Shaping a nanobody against an integron cassette protein

A tryptophan sits in a loop of the target, directly after a glutamate and a little beyond a stretch rich in acidic residues and lysines. The target is an integron cassette protein from Vibrionaceae, possibly a single domain of it, and the binder is a nanobody of 126 residues. Every structure and outcome described here is computed, and none is measured.

The target sequence is: MAKHKKYDMLLAKADNMDLVILLKYQSNYTWSKSPNAYPPNNDYTIGFLCLPKHEEACLGALNGTKIQIREGEGDWVEVELDSKWKKTEWYMSEHFDSRTVN

The starting nanobody is: EVQLVESGGGLVQPGGSLRLSCAASGRTFSDYIMAWFRQAPGQEREFVAGINGDGSTKLYADSVRGRFTNSRDNSKNTLYLQMNSLRAEDTAVYYCAAVLDDDGPVGIKPRDYTYWGQGTLVTVSS

Backbone model:
Amino acid sequence: MAKHKKYDMLLAKADNMDLVILLKYQSNYTWSKSPNAYPPNNDYTIGFLCLPKHEEACLGALNGTKIQIREGEGDWVEVELDSKWKKTEWYMSEHFDSRTVN
Amino acid sequence: EVQLVESGGGLVQPGGSLRLSCAASGRTFSDYIMAWFRQAPGQEREFVAGINGDGSTKLYADSVRGRFTNSRDNSKNTLYLQMNSLRAEDTAVYYCAAVLDDDGPVGIKPRDYTYWGQGTLVTVSS
């Protein structure tokens, strides 16, 4: 039968229950933090997972705020982020710091 | 094995624009994280811009923020760098770099990248 609509996110969340779930309705422009324990099995929302330390930056970037990241003690770089979630990105790694830029 | 060839370098006046291209051959282009680095005489290679396989994440050094735009066309196996508002300090050899996009975020250090082009010279002079 059909896979869960957010299958890869579901697996990642099951592997790390501390991950933050961000959601947006397809009809809306605004992302918000989800209180749900797992990503919802539907087509009318878009999901995005990140480590708790990256919640503010990811939510900001998805809602149009400029953000920066750095790896370890390296220089800060500006990030352009779209809504396509990937498990291998910086927001899934403790080796990055992130911040919003006003 | 991936081969990278940069083009589009040249002499340009301050405030001018230039578009660099990096043609990739060998393996599937969309499987690679791509980046631009530059090196001025007596300096280490400096990160300029990076982009993941499908373009969903793009990174820019503070020194080029708002002036340079990194993009890729996976149907043409080509990476682009649009450079606007060029300054004398942008004078450098610009390198295209690639690494397999299989287990990490877009790297910002030269050692994060496996394949390198030969570079294209950009000179910004008054």

Each variant is built on the baseline, the best design so far, and compared with it. All mutations are in the binder. The first baseline is the starting nanobody, which cannot be placed on the target with confidence.

Against the target, p.Lys58Tyr in CDR2 makes for a worse predicted binder. A flexible, positive side chain gives way to an aromatic ring, but neither design has a reliable pose, so no contact can explain the loss. Lys58 stays.

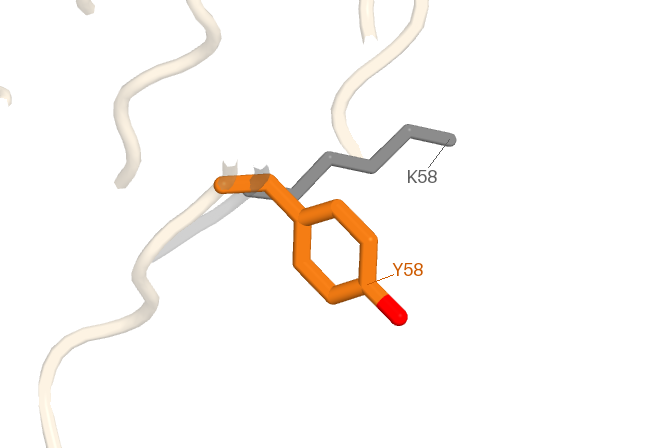
The p.Lys58Tyr site, with the old binder laid onto the new pose, the old side chain gray and the new one orange; target residues, blue in close-ups, are too distant to be drawn here. Only one of the repeated predictions is pictured each time, with dashes for its possible hydrogen bonds; only those that persist from model to model count as bonds in the text.

If p.Ser56Asp is made, also in CDR2, the nanobody is expected to bind the target less well. Its placement remains uncertain with the added negative charge, which leaves the cause open, and the baseline is unchanged.

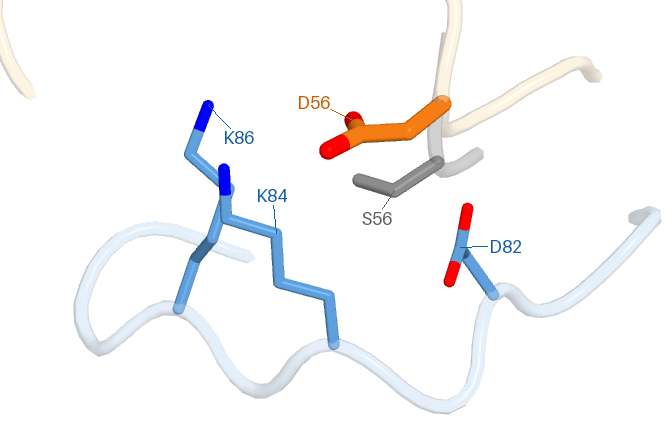
The p.Ser56Asp mutation with target Asp82, Lys84 and Lys86.

Compared with the baseline, p.Ser56Gly is predicted to enhance affinity. A definite pose emerges, in which the backbone of binder Gly56 forms a hydrogen bond with the backbone of target Asp82. Glycine has no side chain and can adopt backbone angles that are costly for other residues, so it may let CDR2 turn comfortably against the target. Gly56 is carried forward.

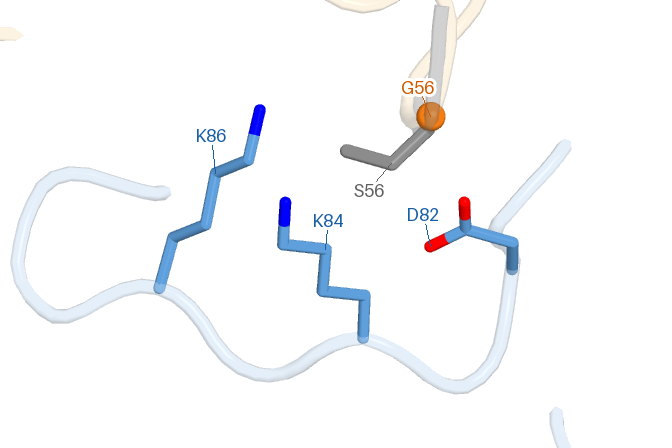
The p.Ser56Gly mutation with target Asp82, Lys84 and Lys86.

Our model estimates that p.Ile108Leu, in CDR3, boosts binding. Both side chains rest against target Val77, so the partner is the same. The two are equal in size, but leucine branches farther from the backbone, and that shape may fit this hydrophobic spot more easily. Leu108 joins the baseline.

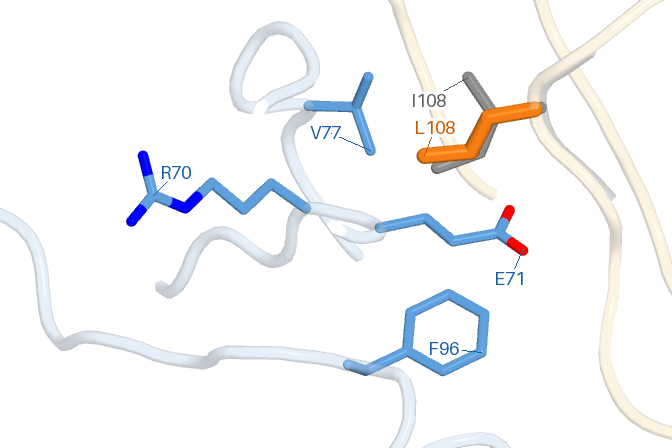
The p.Ile108Leu mutation among target Arg70, Glu71, Val77 and Phe96.

The mutation p.Gly56Lys yields a binder predicted to grip the target far less firmly than the baseline. Where glycine bonds to the backbone of target Asp82, the lysine variant has no dependable pose at all. A positive charge might seem suited to a neighbouring aspartate, but room or backbone freedom probably matters more here. Gly56 is retained.

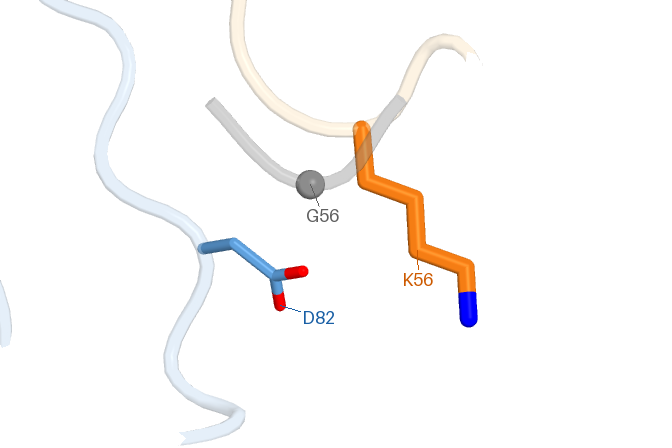
The p.Gly56Lys mutation with target Asp82.

Against the target, p.Leu59Trp in CDR2 makes for a much worse binder in the prediction. Binder Leu59 nestles against target Ile69, Val77 and Val79, a hydrophobic patch on the strands, and with tryptophan the complex becomes uncertain. The likely reason is that the rigid indole is too large for a place that leucine already fills. Leu59 remains.

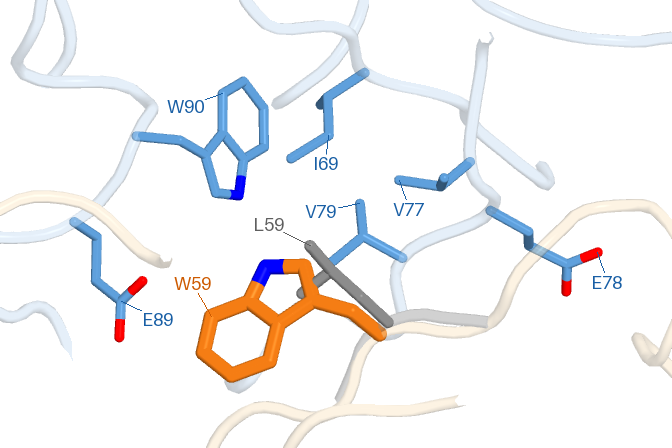
The p.Leu59Trp mutation with target residues including Ile69, Val77, Val79 and Trp90.

If p.Gly56Ser is made, restoring the original residue, the nanobody is expected to bind less well. The backbone hydrogen bond to target Asp82 survives, so that bond alone does not explain the advantage of glycine. Serine may hold the same arrangement with more strain, consistent with the poor showing of aspartate and lysine. The baseline keeps Gly56.

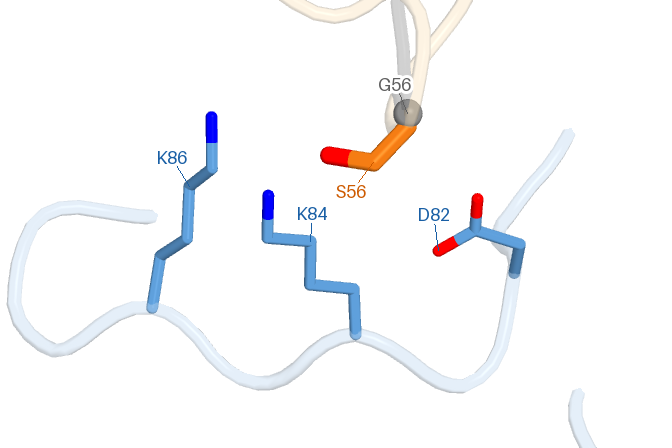
The p.Gly56Ser mutation with target Asp82, Lys84 and Lys86.

Together, p.Lys58Arg and p.Pro105Glu are predicted to reduce affinity sharply relative to the baseline. Beforehand, binder Lys58 pairs its backbone with that of target Glu80, and Pro105 in CDR3 lies against target Glu89, Trp90 and Phe96. Afterwards no pose can be trusted. Putting a carboxylate beside aromatic rings and another glutamate is plausibly costly, but the effects of the two mutations cannot be separated. Neither is kept.

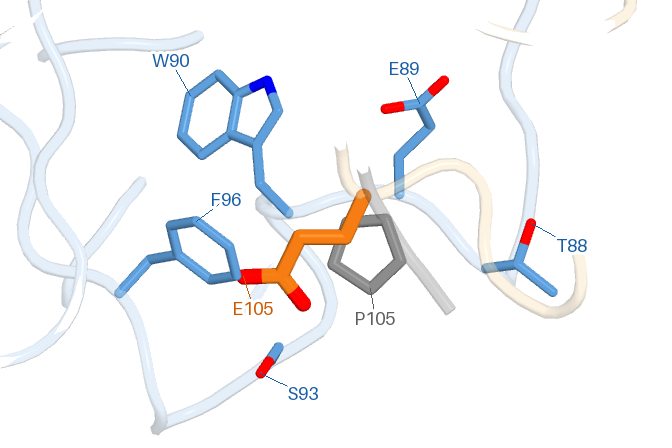
The p.Pro105Glu mutation, with the variant laid onto the earlier design's pose, beside target residues including Glu89, Trp90 and Phe96.

Our model estimates that p.Asp112Leu, in CDR3, greatly diminishes binding. Binder Asp112 lies near target Glu71, so removing its charge might be expected to ease a repulsion, yet the variant loses its defined placement. The contacts do not account for this; perhaps leucine disturbs the shape of the loop. The variant is set aside.

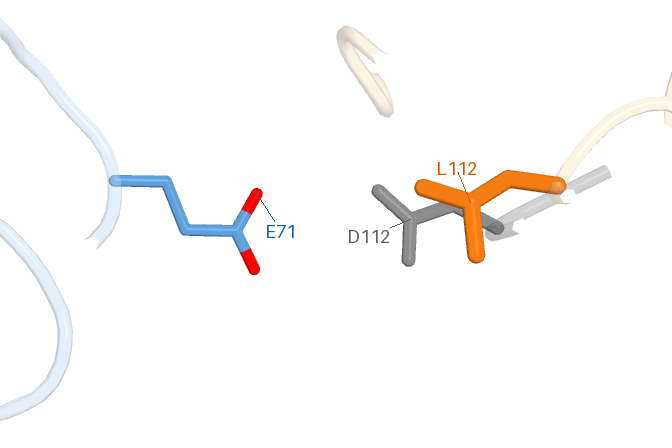
The p.Asp112Leu mutation with target Glu71.

With p.Lys58Val, the modelled binder grips the target far less firmly than the baseline. Lysine's hydrogen bond to target Glu80 runs between backbones, and valine could in principle make it too, but no reliable complex is obtained. Since tyrosine also fares poorly, the lysine side chain may contribute something that this bond does not reveal. Lys58 is retained.

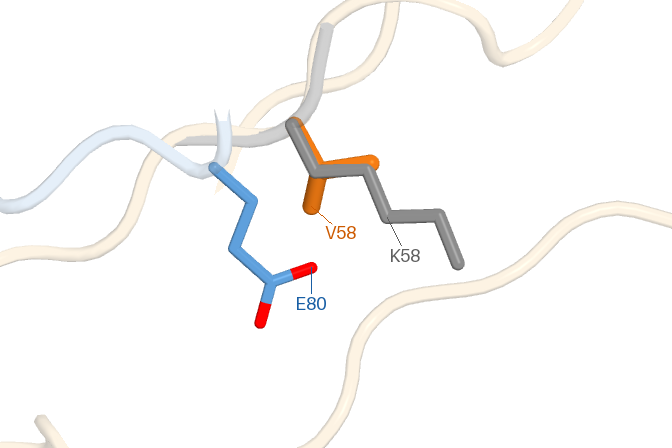
The p.Lys58Val mutation with target Glu80.

Against the target, p.Leu100Ser in CDR3 makes for a better predicted binder. Neither residue is in lasting contact with the target. Elsewhere, binder Leu108 now leans on target Arg70, and binder Asp54 comes near the like charge of target Asp82. The benefit is presumably indirect, with the small polar residue letting CDR3 settle differently. Ser100 enters the baseline.

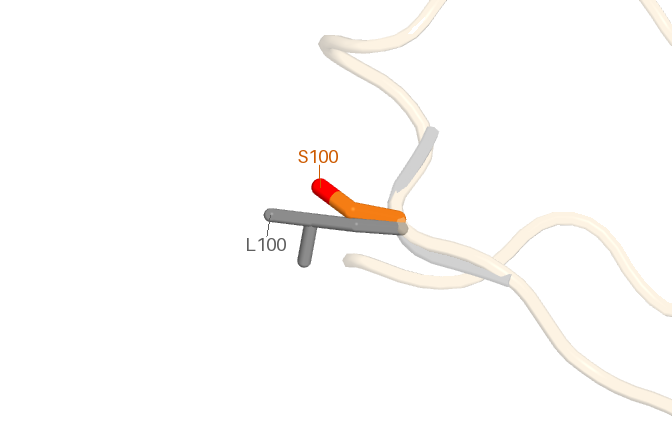
The p.Leu100Ser mutation, with no target residue near enough to be drawn.

If p.Lys109Phe and p.Asp112Leu are made together in CDR3, the nanobody is expected to bind less well. Binder Phe109 presses against target Glu71, which lysine only grazes, and Leu112 brushes the same glutamate without aspartate's repulsion. Binder Leu108 gains a backbone hydrogen bond to that glutamate, while binder Asp54 is no longer close to target Asp82. These changes look favorable and so leave the loss unexplained. Both mutations are dropped.

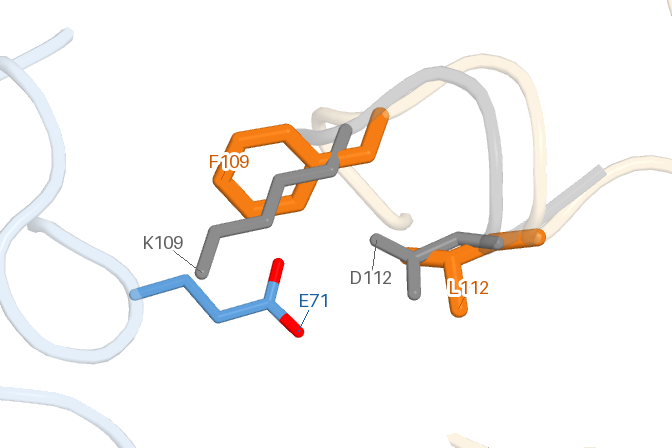
The p.Lys109Phe and p.Asp112Leu mutations with target Glu71.

Compared with the baseline, p.Gly55Ser in CDR2 is predicted to reduce affinity. Glycine makes no persistent contact, whereas serine meets target Asp82 and Lys86 and hydrogen-bonds to target Glu89. Binder Asn52 gains a bond to target Lys86, and binder Asp54 leaves the vicinity of target Asp82. However, binder Gly56 trades its backbone pairing with that aspartate for a different hydrogen bond, and binder Thr57 switches from target Glu89 to the aspartate's backbone. This rearrangement may cost more than the new contacts return. Gly55 stays.

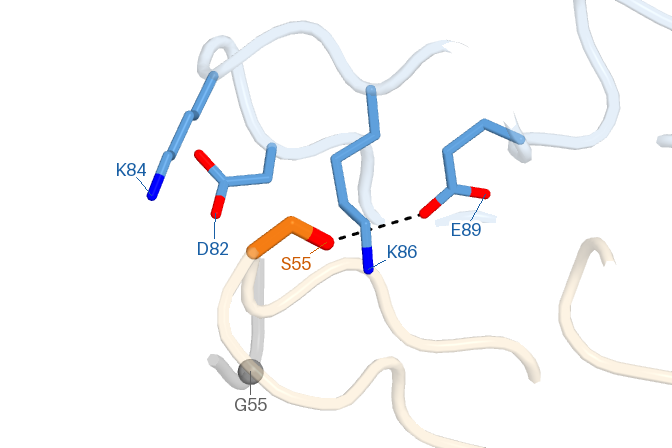
The p.Gly55Ser mutation, with the old binder laid onto the new pose, beside target Asp82, Lys84, Lys86 and Glu89.

Our model estimates that p.Gly53Glu in CDR2, combined with p.Asp102Glu in CDR3, boosts binding. Binder position 53, previously without a stable partner, now forms a salt bridge with target Lys86, while position 102 has no regular contact in either form. A glutamate reaching a lysine of the target loop is the natural explanation, although no variant tests it alone. Both mutations are carried forward.

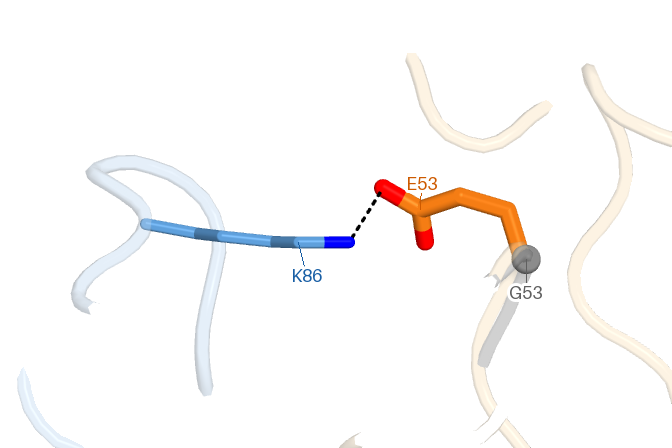
The p.Gly53Glu mutation with target Lys86.

The CDR3 pair p.Asp101Lys and p.Asp112Gly yields a binder predicted to grip more firmly than the baseline. Binder position 101 only skims target Thr88 before and after. Gly112 makes no sustained contact, so the close approach of like charges at target Glu71 disappears. Glycine may relieve that repulsion without the bulk of leucine, and a less negative CDR3 may suit this acidic surface, but neither mutation can take the credit alone. Both join the baseline.

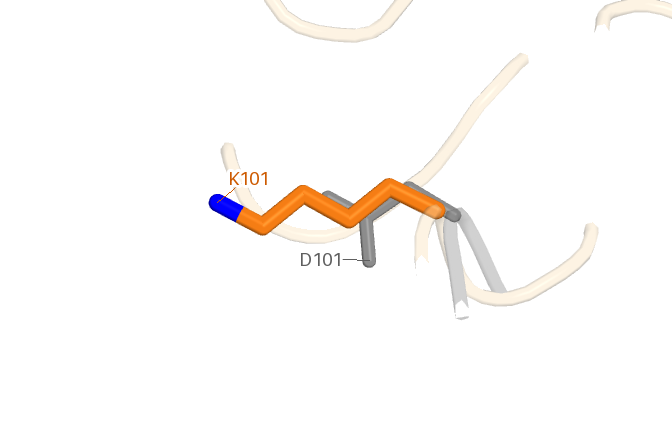
The p.Asp101Lys mutation, with no target residue near enough to be drawn.

Against the target, p.Asn52Asp in CDR2 makes for a worse predicted binder. Asparagine hydrogen-bonds to target Glu89. Aspartate gains a salt bridge with target Lys86, and binder Asp54 is no longer near target Asp82, but the new carboxylate sits close to that of target Glu89. Replacing a hydrogen bond with a repulsion seems to outweigh the gains. Asn52 is kept.

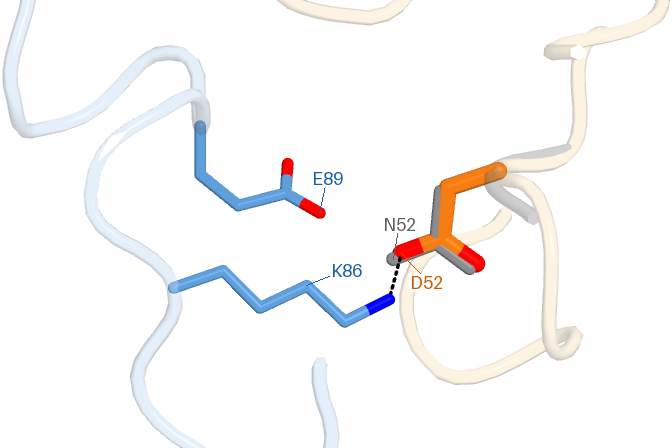
The p.Asn52Asp mutation with target Lys86 and Glu89.

If p.Thr57Asn is made in CDR2, the nanobody is expected to bind less well. Both residues touch and hydrogen-bond to target Glu89, and asparagine also reaches target Leu81. Yet binder Leu59 loses its hold on target Val79, and binder Glu53 comes near the like charge of target Glu89. The longer side chain may shift the loop at its neighbours' expense. Thr57 remains.

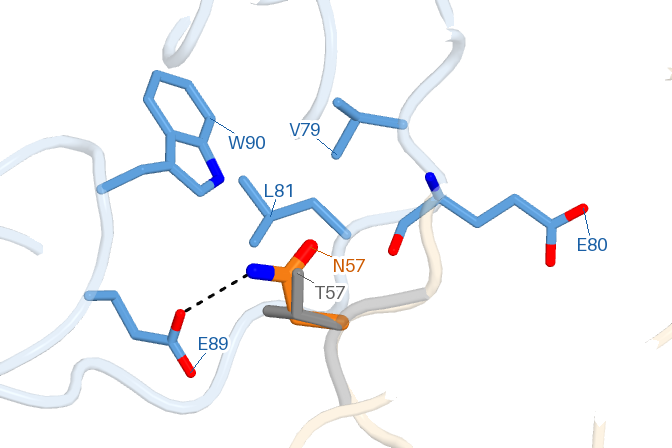
The p.Thr57Asn mutation with target residues including Val79, Leu81 and Glu89.

Compared with the baseline, p.Asn52Met is predicted to leave affinity about the same. Methionine lies against target Glu89 instead of hydrogen-bonding to it. Binder Thr57 gains a bond to the backbone of target Asp82, and binder Leu108 reaches target Phe96. In exchange, the packing of binder Glu53 against target Lys86, the salt bridge from binder Asp54 to target Lys84 and the backbone pairing of binder Gly56 with target Asp82 are lost. Gains and losses appear to cancel, and the baseline keeps Asn52.

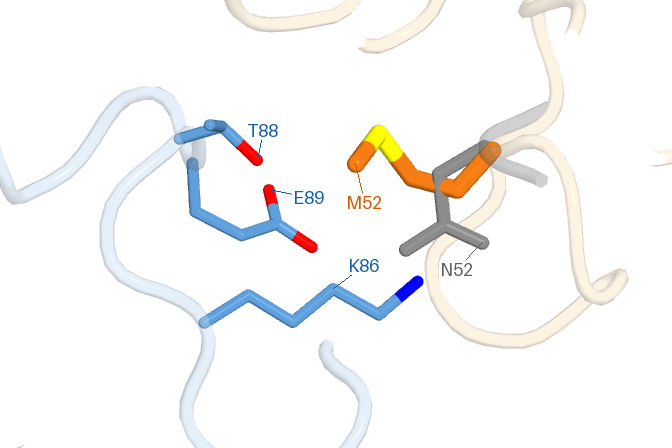
The p.Asn52Met mutation with target Lys86, Thr88 and Glu89.

The best design overall therefore carries p.Gly53Glu, p.Ser56Gly, p.Leu100Ser, p.Asp101Lys, p.Asp102Glu, p.Ile108Leu and p.Asp112Gly. It is predicted to bind far better than the starting nanobody, and its interface is modelled with confidence.

Its sequence is: EVQLVESGGGLVQPGGSLRLSCAASGRTFSDYIMAWFRQAPGQEREFVAGINEDGGTKLYADSVRGRFTNSRDNSKNTLYLQMNSLRAEDTAVYYCAAVSKEDGPVGLKPRGYTYWGQGTLVTVSS

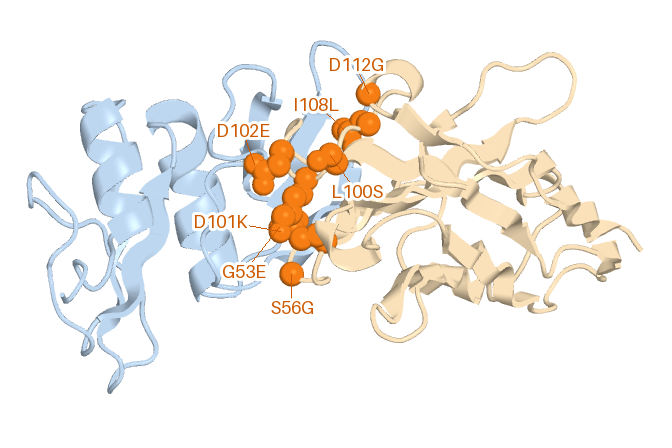
The whole final complex, with the target pale blue, the binder pale orange and the side chains that differ from the start as orange spheres.

The predictions favor a binder that lays its backbone alongside the target's, with Gly56, Lys58 and framework Tyr60 hydrogen-bonded to target Asp82, Glu80 and Glu78 respectively. Hydrophobic contacts accompany this pairing. Binder Leu59 covers target Ile69, Val77 and Val79, binder Phe47 and Leu108 also meet target Val77, and binder Pro105 rests on target Trp90 and Phe96. Shape matters at these sites, since leucine is preferred to tryptophan at 59 and to isoleucine at 108.

Facing the target's charged loop, the favored design offers acidic side chains at 53 and 54, which between them form salt bridges with target Lys84 and Lys86. Beside target Glu89 it keeps neutral ones: threonine at 57, and asparagine or, about equally, methionine at 52. Binder Arg65, in the framework, adds a salt bridge with target Glu78. In CDR3, the predictions favor serine over leucine at 100, and glycine at 112 in company with lysine at 101.

The changes to avoid, by the same predictions, are side chains at binder positions 55 and 56, replacement of Lys58, a large ring at 59, a negative charge at 52 and leucine at 112. Glutamate at 105 is also suspect, though it is tested only in a pair. Added contacts alone are a poor guide against this target, whose modelled complexes favor keeping the CDR2 backbone pairing and the neighbouring hydrophobic fit intact.